The target is chloramphenicol acetyltransferase, a bacterial enzyme.

Target sequence: MWAAPHMDALYRSEMMEEIDFDTWARKEHYAFFMMNDLPFYNVSFNIQVNGLRSYCKSRAISLTNTLIYYTVKSLNAIDSFLYRNVGGKIVKYRSLHPSFSCLREGEELFRLITVDFDSDILQFDRMVKEEIRQSKKYFDASRLQGRSDFVFISSLPWLPFTAIDHTLSLKKEDAIPRVSWGKIIESGGDSYIPFNIRVNHAFIDGIHVGKFYDELQRHMHSLG

Starting minibinder sequence: SKSFDDAMDKILEELQREARRDGLTSEELEDAFLEKLERYGVDVDPDFVSFVLWDLFNVFFSS

This is the structural model for those sequences.
């Protein structure tokens, strides 16, 4: 207990920077959108993934883990996604980390897995697989307490579209992006995967979502 | 803590089984989760609550 508050303070000082609200370029947009009870919106788009399956197969890595990796990498490249409201203060995190659901083979109930985001895809794939294999809980809730440097991810590989979830945020300042993707579909000789991202308009404009799309698509093209 | 994590684990197990069995709507899922949090005396970050609700709705809606 006593050591935990000290370690938490050190973690905060190393992992995030408090922003002076009065000089923050976005302060007026933030105030405007926070007048809404539900300042959230969803954007859906298709990502071309022609090289994804063979890239994953040739390297013996998970297709799902690869999508998680490049989703988080793409968001980490765009400053706007790093801002959060923490205890009424605006902070900017150095990086975001994935927290996602998975269904372990032979089980009926999903587990919520969180791993630190490193830049090496092969190491990331190994870390996720190990975390899933060793998981003893449906959710390690203490890992999420006091942190908001996450991207929440839900993979729906059997569903061709993603449900919009505007009634499931209990805190209007919640700026943690929710990313979902569905079933890979074939169209005109190309492979596409539908993505949805839910964002808080107090922090994120359509152009920032556009940059996320561009980054993610660039990564997917580079695989093949 | 261990007792906190154990309570959350039990809550999530119960919630998932009830949602599967009863075909809960998003409002019913939210009410059930909040009721369990209160009953077990668990105080969690609203961000976590909304993550769990969002993910469970996606999983059950999609299946």
């Amino acid at each position: 207990m006593w050591a935990a508050p000290h370690m938490d303070a050190l973690y905060r000082s190393e992992m995030m920077e408090e922003i002076d609200f009065d000089t923050w370029a976005r302060k007026e947009h933030y105030a405007f959108f926070m007048m809404n009870d539900l300042p959230f919106y969803n954007v859906s788009f298709n990502i071309q993934v022609n090289g994804l399956r063979s890239y994953c197969k040739s390297r013996a890595i998970s297709l799902t883990n690869t999508l998680i990796y490049y989703t988080v990498k793409s968001l980490n490249a765009i400053d706007s996604f790093l801002y959060r409201n923490v205890g009424g203060k605006i902070v900017k995190y150095r990086s975001l980390h994935p927290s996602f659901s998975c269904l372990r083979e032979g089980e009926e109930l999903f587990r919520l897995i969180t791993v630190d985001f490193d830049s090496d895809i092969l190491q990331f794939d190994r870390m996720v697989k190990e975390e899933i294999r060793q998981s003893k809980k449906y959710f390690d809730a203490s890992r999420l307490q006091g942190r908001s440097d996450f991207v929440f991810i839900s993979s729906l590989p059997w569903l061709p579209f993603t449900a919009i979830d505007h009634t499931l945020s209990l805190k209007k300042e919640d700026a943690i992006p929710r990313v979902s993707w569905g079933k890979i579909i074939e169209s005109g000789g190309d492979s596409y995967i539908p993505f949805n991202i839910r964002v808080n308009h107090a922090f994120i404009d359509g152009i920032h979502v556009g940059k996320f799309y561009d980054e993610l698509q660039r990564h997917m093209h580079s695989l093949g | 803590s261990k007792s906190f994590d154990d309570a959350m684990d039990k809550i999530l197990e119960e919630l998932q089984r009830e949602a599967r069995r009863d075909g809960l709507t998003s409002e019913e899922l939210e009410d059930a989760f909040l009721e369990k949090l209160e009953r077990y005396g668990v105080d969690v970050d609203p961000d976590f609550v909304s993550f769990v609700l969002w993910d469970l709705f996606n999983v059950f809606f999609s299946s």

All the structures and binding outcomes here come from computation, and none has been measured.

The first step, D45->Q, alters a binder loop residue whose backbone hydrogen-bonds to the target's Q145. At first look, predicted binding seems unaffected. Glutamine bonds to the backbone of the target's G146 instead, apparently an even trade. The starting design remains the reference, the best design so far.

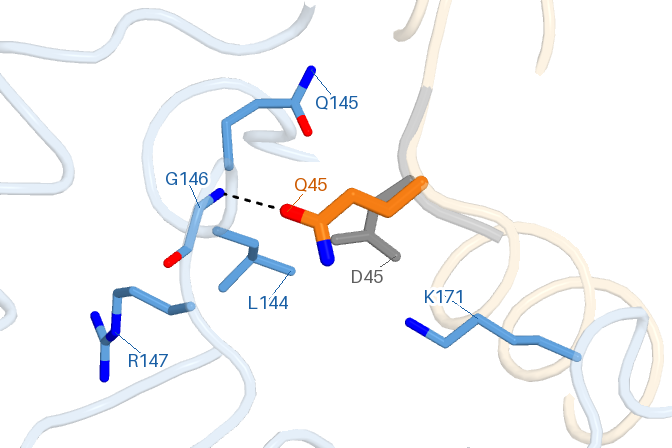
D45->Q beside the target's Q145 and G146, with the old side chain gray, the new one orange and target residues blue. Only one of the repeated predictions is pictured each time, with dashes for its possible hydrogen bonds; the description keeps to bonds found in a majority of the models.

Step 2 combines D45->P with S50->L, D55->E and L56->F in the third helix. On the target, D45 bonds to Q145, S50 grazes S169, L170, D174 and R178, D55 hydrogen-bonds to S101 and S154, and both D55 and L56 touch F110. Computed against the reference, the outcome is negative for binding. No reliable bound arrangement emerges, so the cause cannot be traced, and the set is dropped.

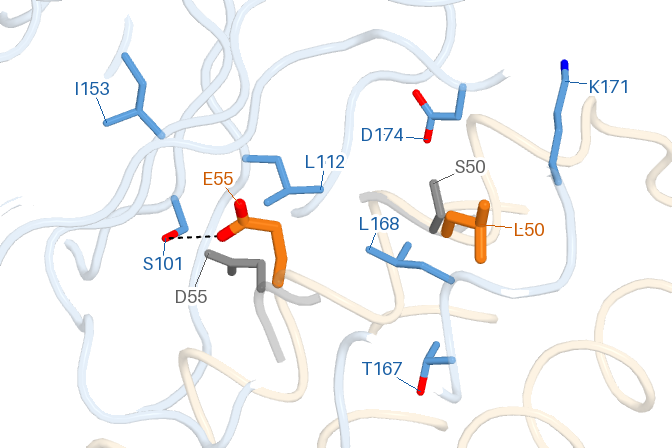
D55->E and S50->L near the target's S101, L112 and D174.

Step 3 makes D9->L, R20->S, W54->K and L56->F. D9 and R20 hydrogen-bond to the target backbone at Y138 and E108, L56 meets its F110, and W54 spreads over its F152, I153, S154, L168, R178 and V179. This form is predicted to grip less tightly and is discarded. Its placement is uncertain. Replacing a broad aromatic ring with a charged chain could be costly, but the other substitutions may share the blame.

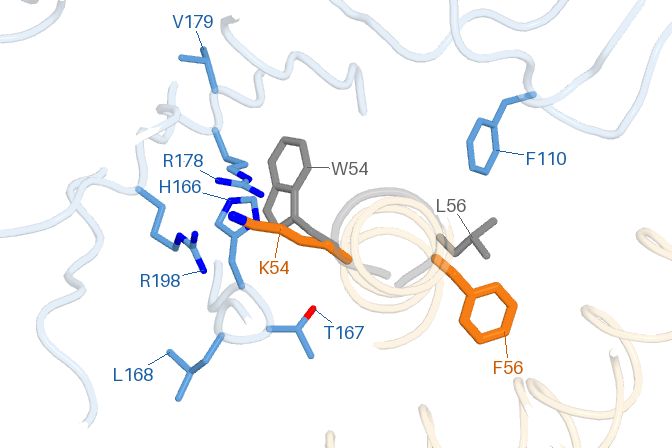
W54->K and L56->F near the target's F110, L168 and R178.

Step 4, L53->Q, changes a third-helix leucine resting against the target's L168. Next to the reference, the variant is predicted to bind worse, and leucine stays. The model cannot place it with confidence, though a polar amide is plausibly a poor substitute in a leucine-to-leucine contact.

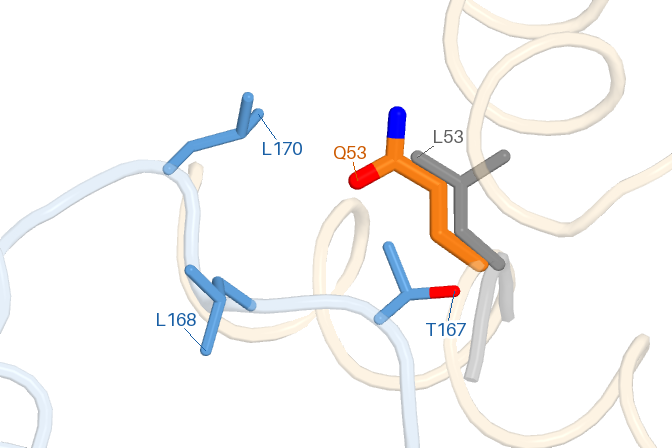
L53->Q beside the target's T167, L168 and L170.

Step 5, F48->V, shrinks a third-helix side chain lying against the target's F139 and L144. Once it is introduced, the modelled interaction strengthens greatly. Valine keeps both contacts, while the binder's D5 and D9 gain hydrogen bonds to the target backbone at A141 and F139. The smaller hydrophobe probably lets the first helix seat more closely. This variant becomes the reference.

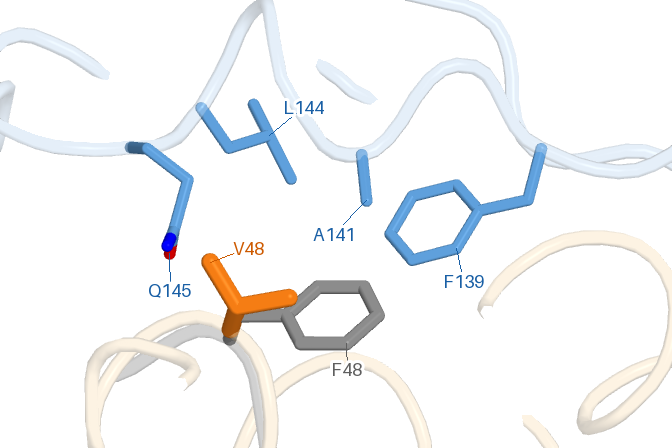
F48->V beside the target's F139 and L144.

Step 6, R20->F, replaces the first-helix arginine that bonds to the backbone of the target's E108. Predicted binding afterward is, tentatively, unchanged. Phenylalanine only brushes E108, which suggests that the lost bond contributes little. The reference keeps its arginine.

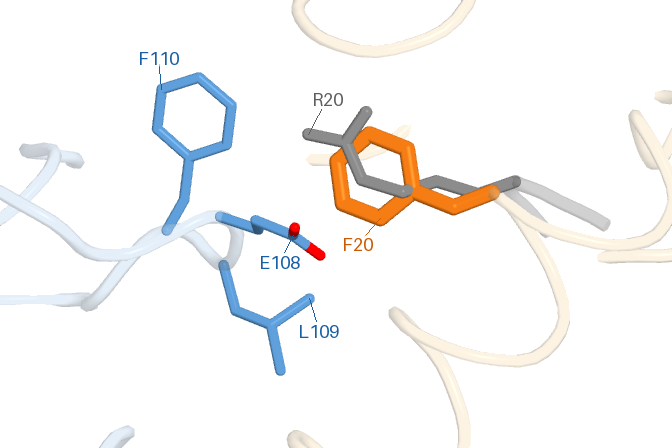
R20->F near the target's E108, L109 and F110.

Step 7 brings E13->R, R17->E, D43->N and V48->D. The old residues meet the target at Y138, L109, Q145 and the F139/L144 pair, respectively. On a quick assessment, the set seems to hurt predicted binding badly, and it is abandoned. No dependable complex is found. A carboxylate forced against two hydrophobic side chains makes V48->D a likely suspect, although it is not tested alone.

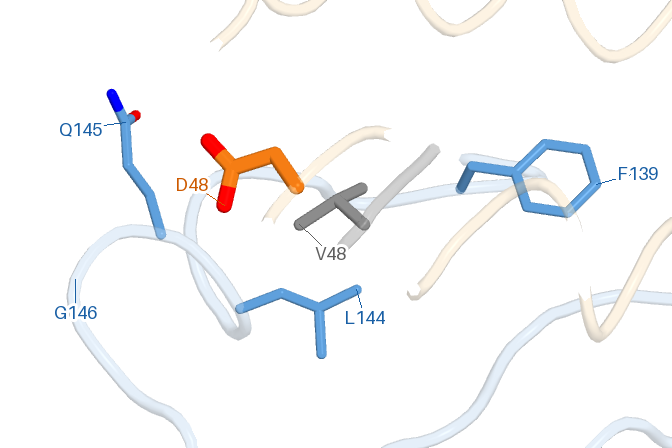
V48->D beside the target's F139 and L144.

Step 8 joins S1->Q, R17->K, R20->F and V44->I. S1 and V44 skim the target's S142 and Q145, R17 leans on its L109, and R20 bonds to its E108. The computed comparison with the reference is unfavorable for binding. Q1 reaches the target's P5, K17 retains L109, I44 settles against Q145 and F20 gives up the hydrogen bond, while the binder's F51 loses the target's F100. These shifts offer no clear explanation, and none of the substitutions is kept.

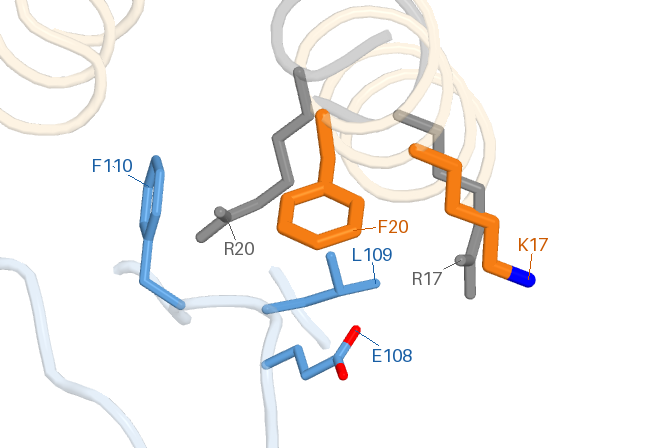
R17->K and R20->F near the target's E108 and L109.

Step 9 makes D47->T, F51->H and V59->F along the third helix. D47 touches the target's I176 and lies near its similarly charged D174. F51 covers the target's S99, F100, L112, L144 and F152, and V59 meets its F110. This form is predicted to hold the target more tightly. T47 removes the like-charge pairing and touches F152, H51 keeps most of the ring contacts while hydrogen-bonding to S99, and F59 extends to S101, L103 and W158. The binder's S50 also gains a bond to the target's R178. Any of these could help, and all three substitutions enter the reference.

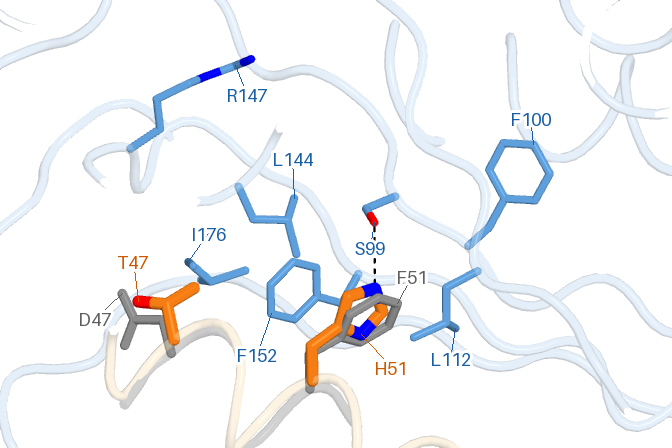
F51->H and D47->T among the target's S99, L112, F152 and I176.

Step 10, D9->Q, changes a first-helix aspartate that touches the target's K137 and Y138 and hydrogen-bonds to its backbone at Y138 and F139. Beside the reference, the variant is predicted to bind far worse. Glutamine still touches K137 and Y138, but both bonds vanish, as do several contacts of the binder's D5. A short carboxylate seems to fit this backbone in a way the longer, neutral amide cannot, and D9 stays.

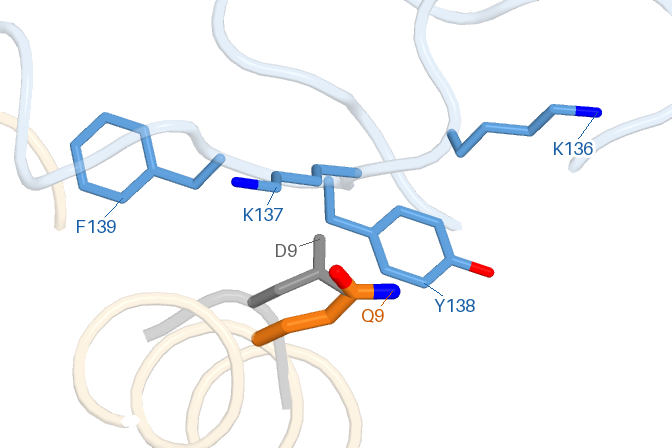
D9->Q beside the target's K137, Y138 and F139.

Step 11, L12->H, concerns a first-helix leucine nestled among the target's F110, L112, Y138 and F139. With histidine in place, the modelled interaction weakens sharply. The ring loses Y138, and the binder's D55 loses its bond to the target's S101. Burying polar nitrogens in this largely hydrophobic cluster is probably costly, and the substitution is rejected.

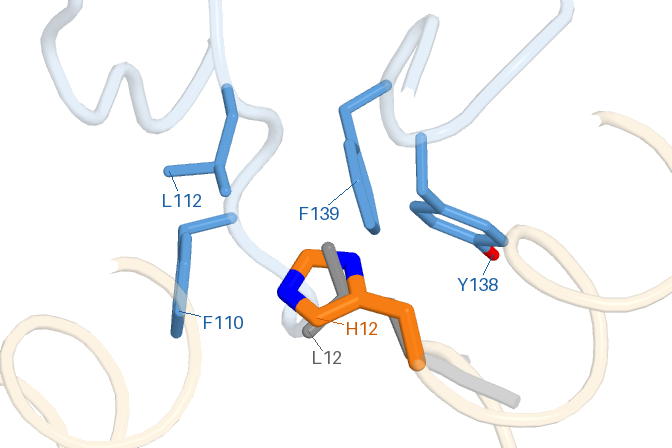
L12->H among the target's F110, L112, Y138 and F139.

Step 12, L12->E, puts an acid in place of the same leucine, amid the same target side chains. Predicted binding then appears greatly reduced. Glutamate touches Y138 and F139 but leaves F110 and L112. Together with histidine, it suggests that the site needs a nonpolar occupant, and the reference retains L12.

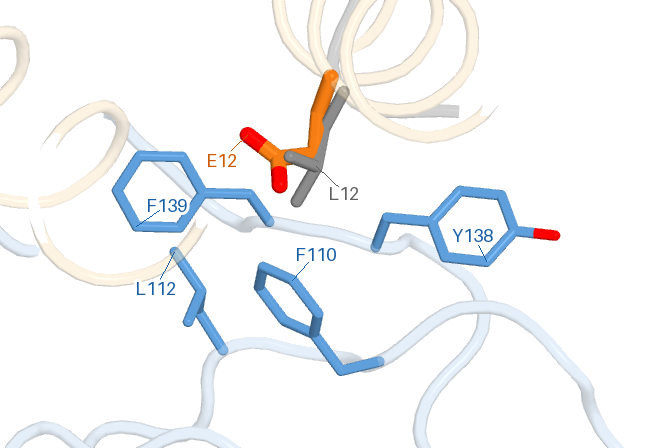
L12->E among the target's F110, L112, Y138 and F139.

Step 13 combines F4->H, P46->W, T47->L and F59->M. On the target, F4 lies over A141, S142 and Q145, P46 meets K171, T47 meets F152, and F59 spans S101, L103, F110 and W158. A first reading has predicted binding suffering heavily. W46 adds a bond to the backbone of S169 and L47 reaches F150 and I176, but H4 has no lasting contact, M59 keeps only F110 and W158, and the binder's D5 loses backbone bonds. Loosening of the first helix may outweigh the gains. The set is dropped.

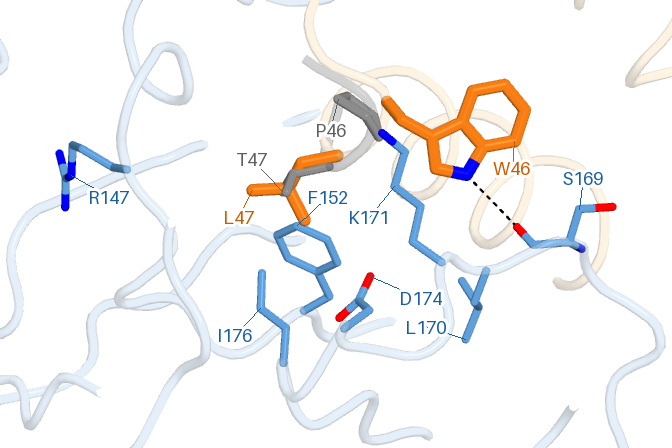
T47->L and P46->W near the target's F152, S169, K171 and I176.

Step 14 makes F4->S, R17->I, W54->D and F59->M. F4 and F59 sit as just described, R17 touches the target's L109, and W54 covers a broad patch that includes its F152, H166 and R178. Computed against the reference, binding declines. S4 disengages, I17 keeps L109, M59 loses S101, and D54 exchanges the broad patch for hydrogen bonds to H166 and T167. New polar contacts may not repay the lost aromatic surface, though no single substitution can be blamed. The reference stands.

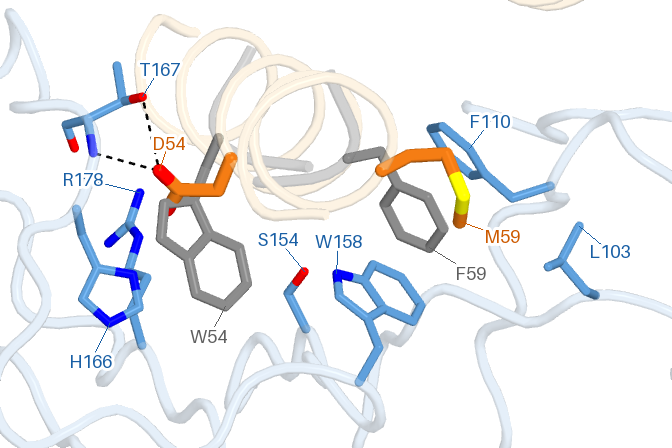
W54->D and F59->M near the target's F110, W158, H166 and T167.

Step 15, D55->Q, changes a third-helix aspartate that bonds to the target's S101 and touches its F110 and L112. The glutamine form is predicted to grip more firmly. It keeps those contacts and adds hydrogen bonds to S154 and the backbone of I153. Greater reach, with an amide that both donates and accepts, probably suits this partly polar site. Q55 joins the reference.

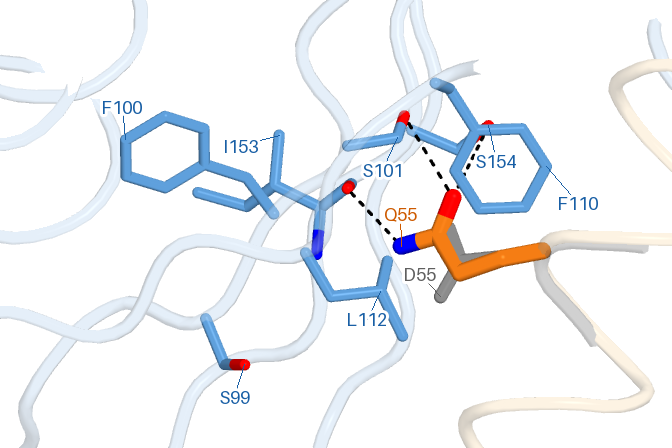
D55->Q among the target's S101, F110, I153 and S154.

Step 16 brings D5->P, L12->F, L29->I and S62->F. D5 bonds to the target's A141 and S142 but lies near its acidic D140. L12 occupies the cluster around the target's F110, L29 has no persistent target contact, and S62 bonds to the target's W158. Compared with the reference, the variant is predicted to bind better. P5 gives up the hydrogen bonds along with the like-charge pairing, F12 retains all of leucine's partners, and I29 stays clear. F62 keeps a backbone bond to W158 and adds L156, L159, I164 and H166. That added hydrophobic contact is a plausible contributor, but the credit cannot be divided. All four are carried forward.

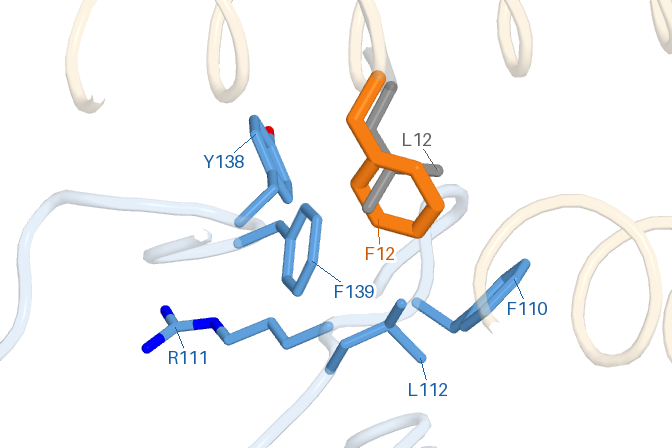
L12->F among the target's F110, L112, Y138 and F139.

Step 17 makes E13->Q, Q55->E, F59->R and F62->L. On the target, E13 touches Y138, Q55 bonds to S101 and I153, F59 meets L103 and F110, and F62 covers the patch around L159. With these introduced, the modelled interaction persists at about the same strength. Q13 adds L109, E55 bonds to S101 and S154, R59 trades L103 for W158, and L62 keeps L159 and I164 while losing L156 and H166. Gains and losses may cancel, and the reference is unchanged.

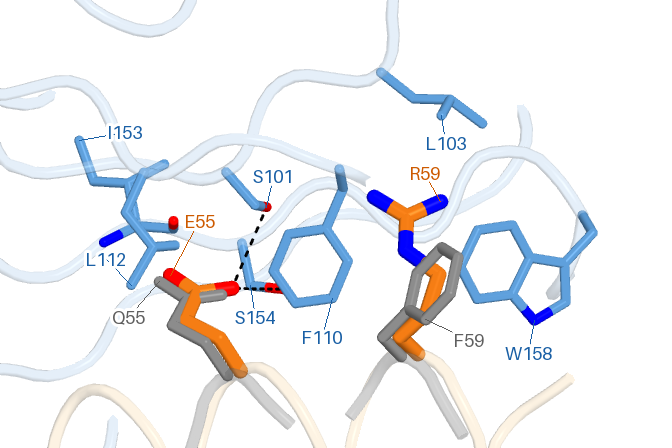
Q55->E and F59->R near the target's S101, F110, S154 and W158.

The best design overall comes from step 16. It carries D5->P, L12->F, L29->I, D47->T, F48->V, F51->H, D55->Q, V59->F and S62->F, has a confidently modelled interface, and is predicted to bind far better than the starting design.

Final sequence: SKSFPDAMDKIFEELQREARRDGLTSEEIEDAFLEKLERYGVDVDPTVVSHVLWQLFNFFFFS

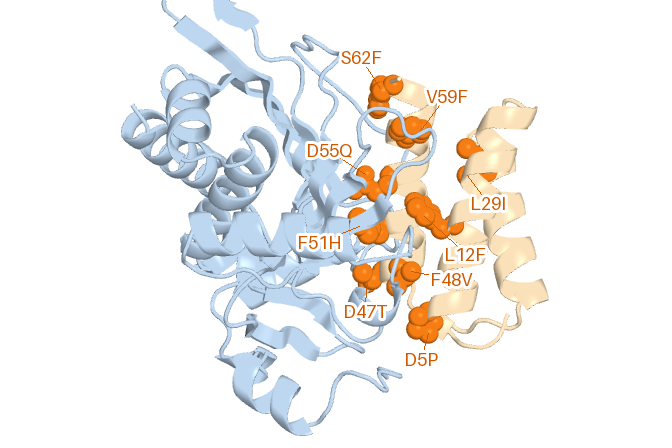
The final complex, with the target pale blue, the binder pale orange and side chains that differ from the start as orange spheres.

The predictions favor a binder whose first and third helices pair hydrophobic contacts with well-placed hydrogen bonds. Single substitutions give the firmest guidance. Binder position 9 favors aspartate against the target backbone at Y138 and F139, and position 12 a nonpolar side chain among the target's F110, L112, Y138 and F139. Position 48 favors a compact hydrophobe against the target's F139 and L144, position 53 leucine over glutamine, and position 55 glutamine over aspartate near the target's S101 and I153.

Combined substitutions suggest, less securely, keeping the binder's F4 and W54, with a small neutral residue at 47, histidine at 51, and sizable hydrophobes at 59 and 62, although arginine at 59 is tolerated in one combination. Positions 20 and 45 each accept an alternative with little effect. The predictions argue against polar or charged side chains at 12, aromatic bulk or, probably, an acid at 48, and glutamine in place of the short carboxylate at 9.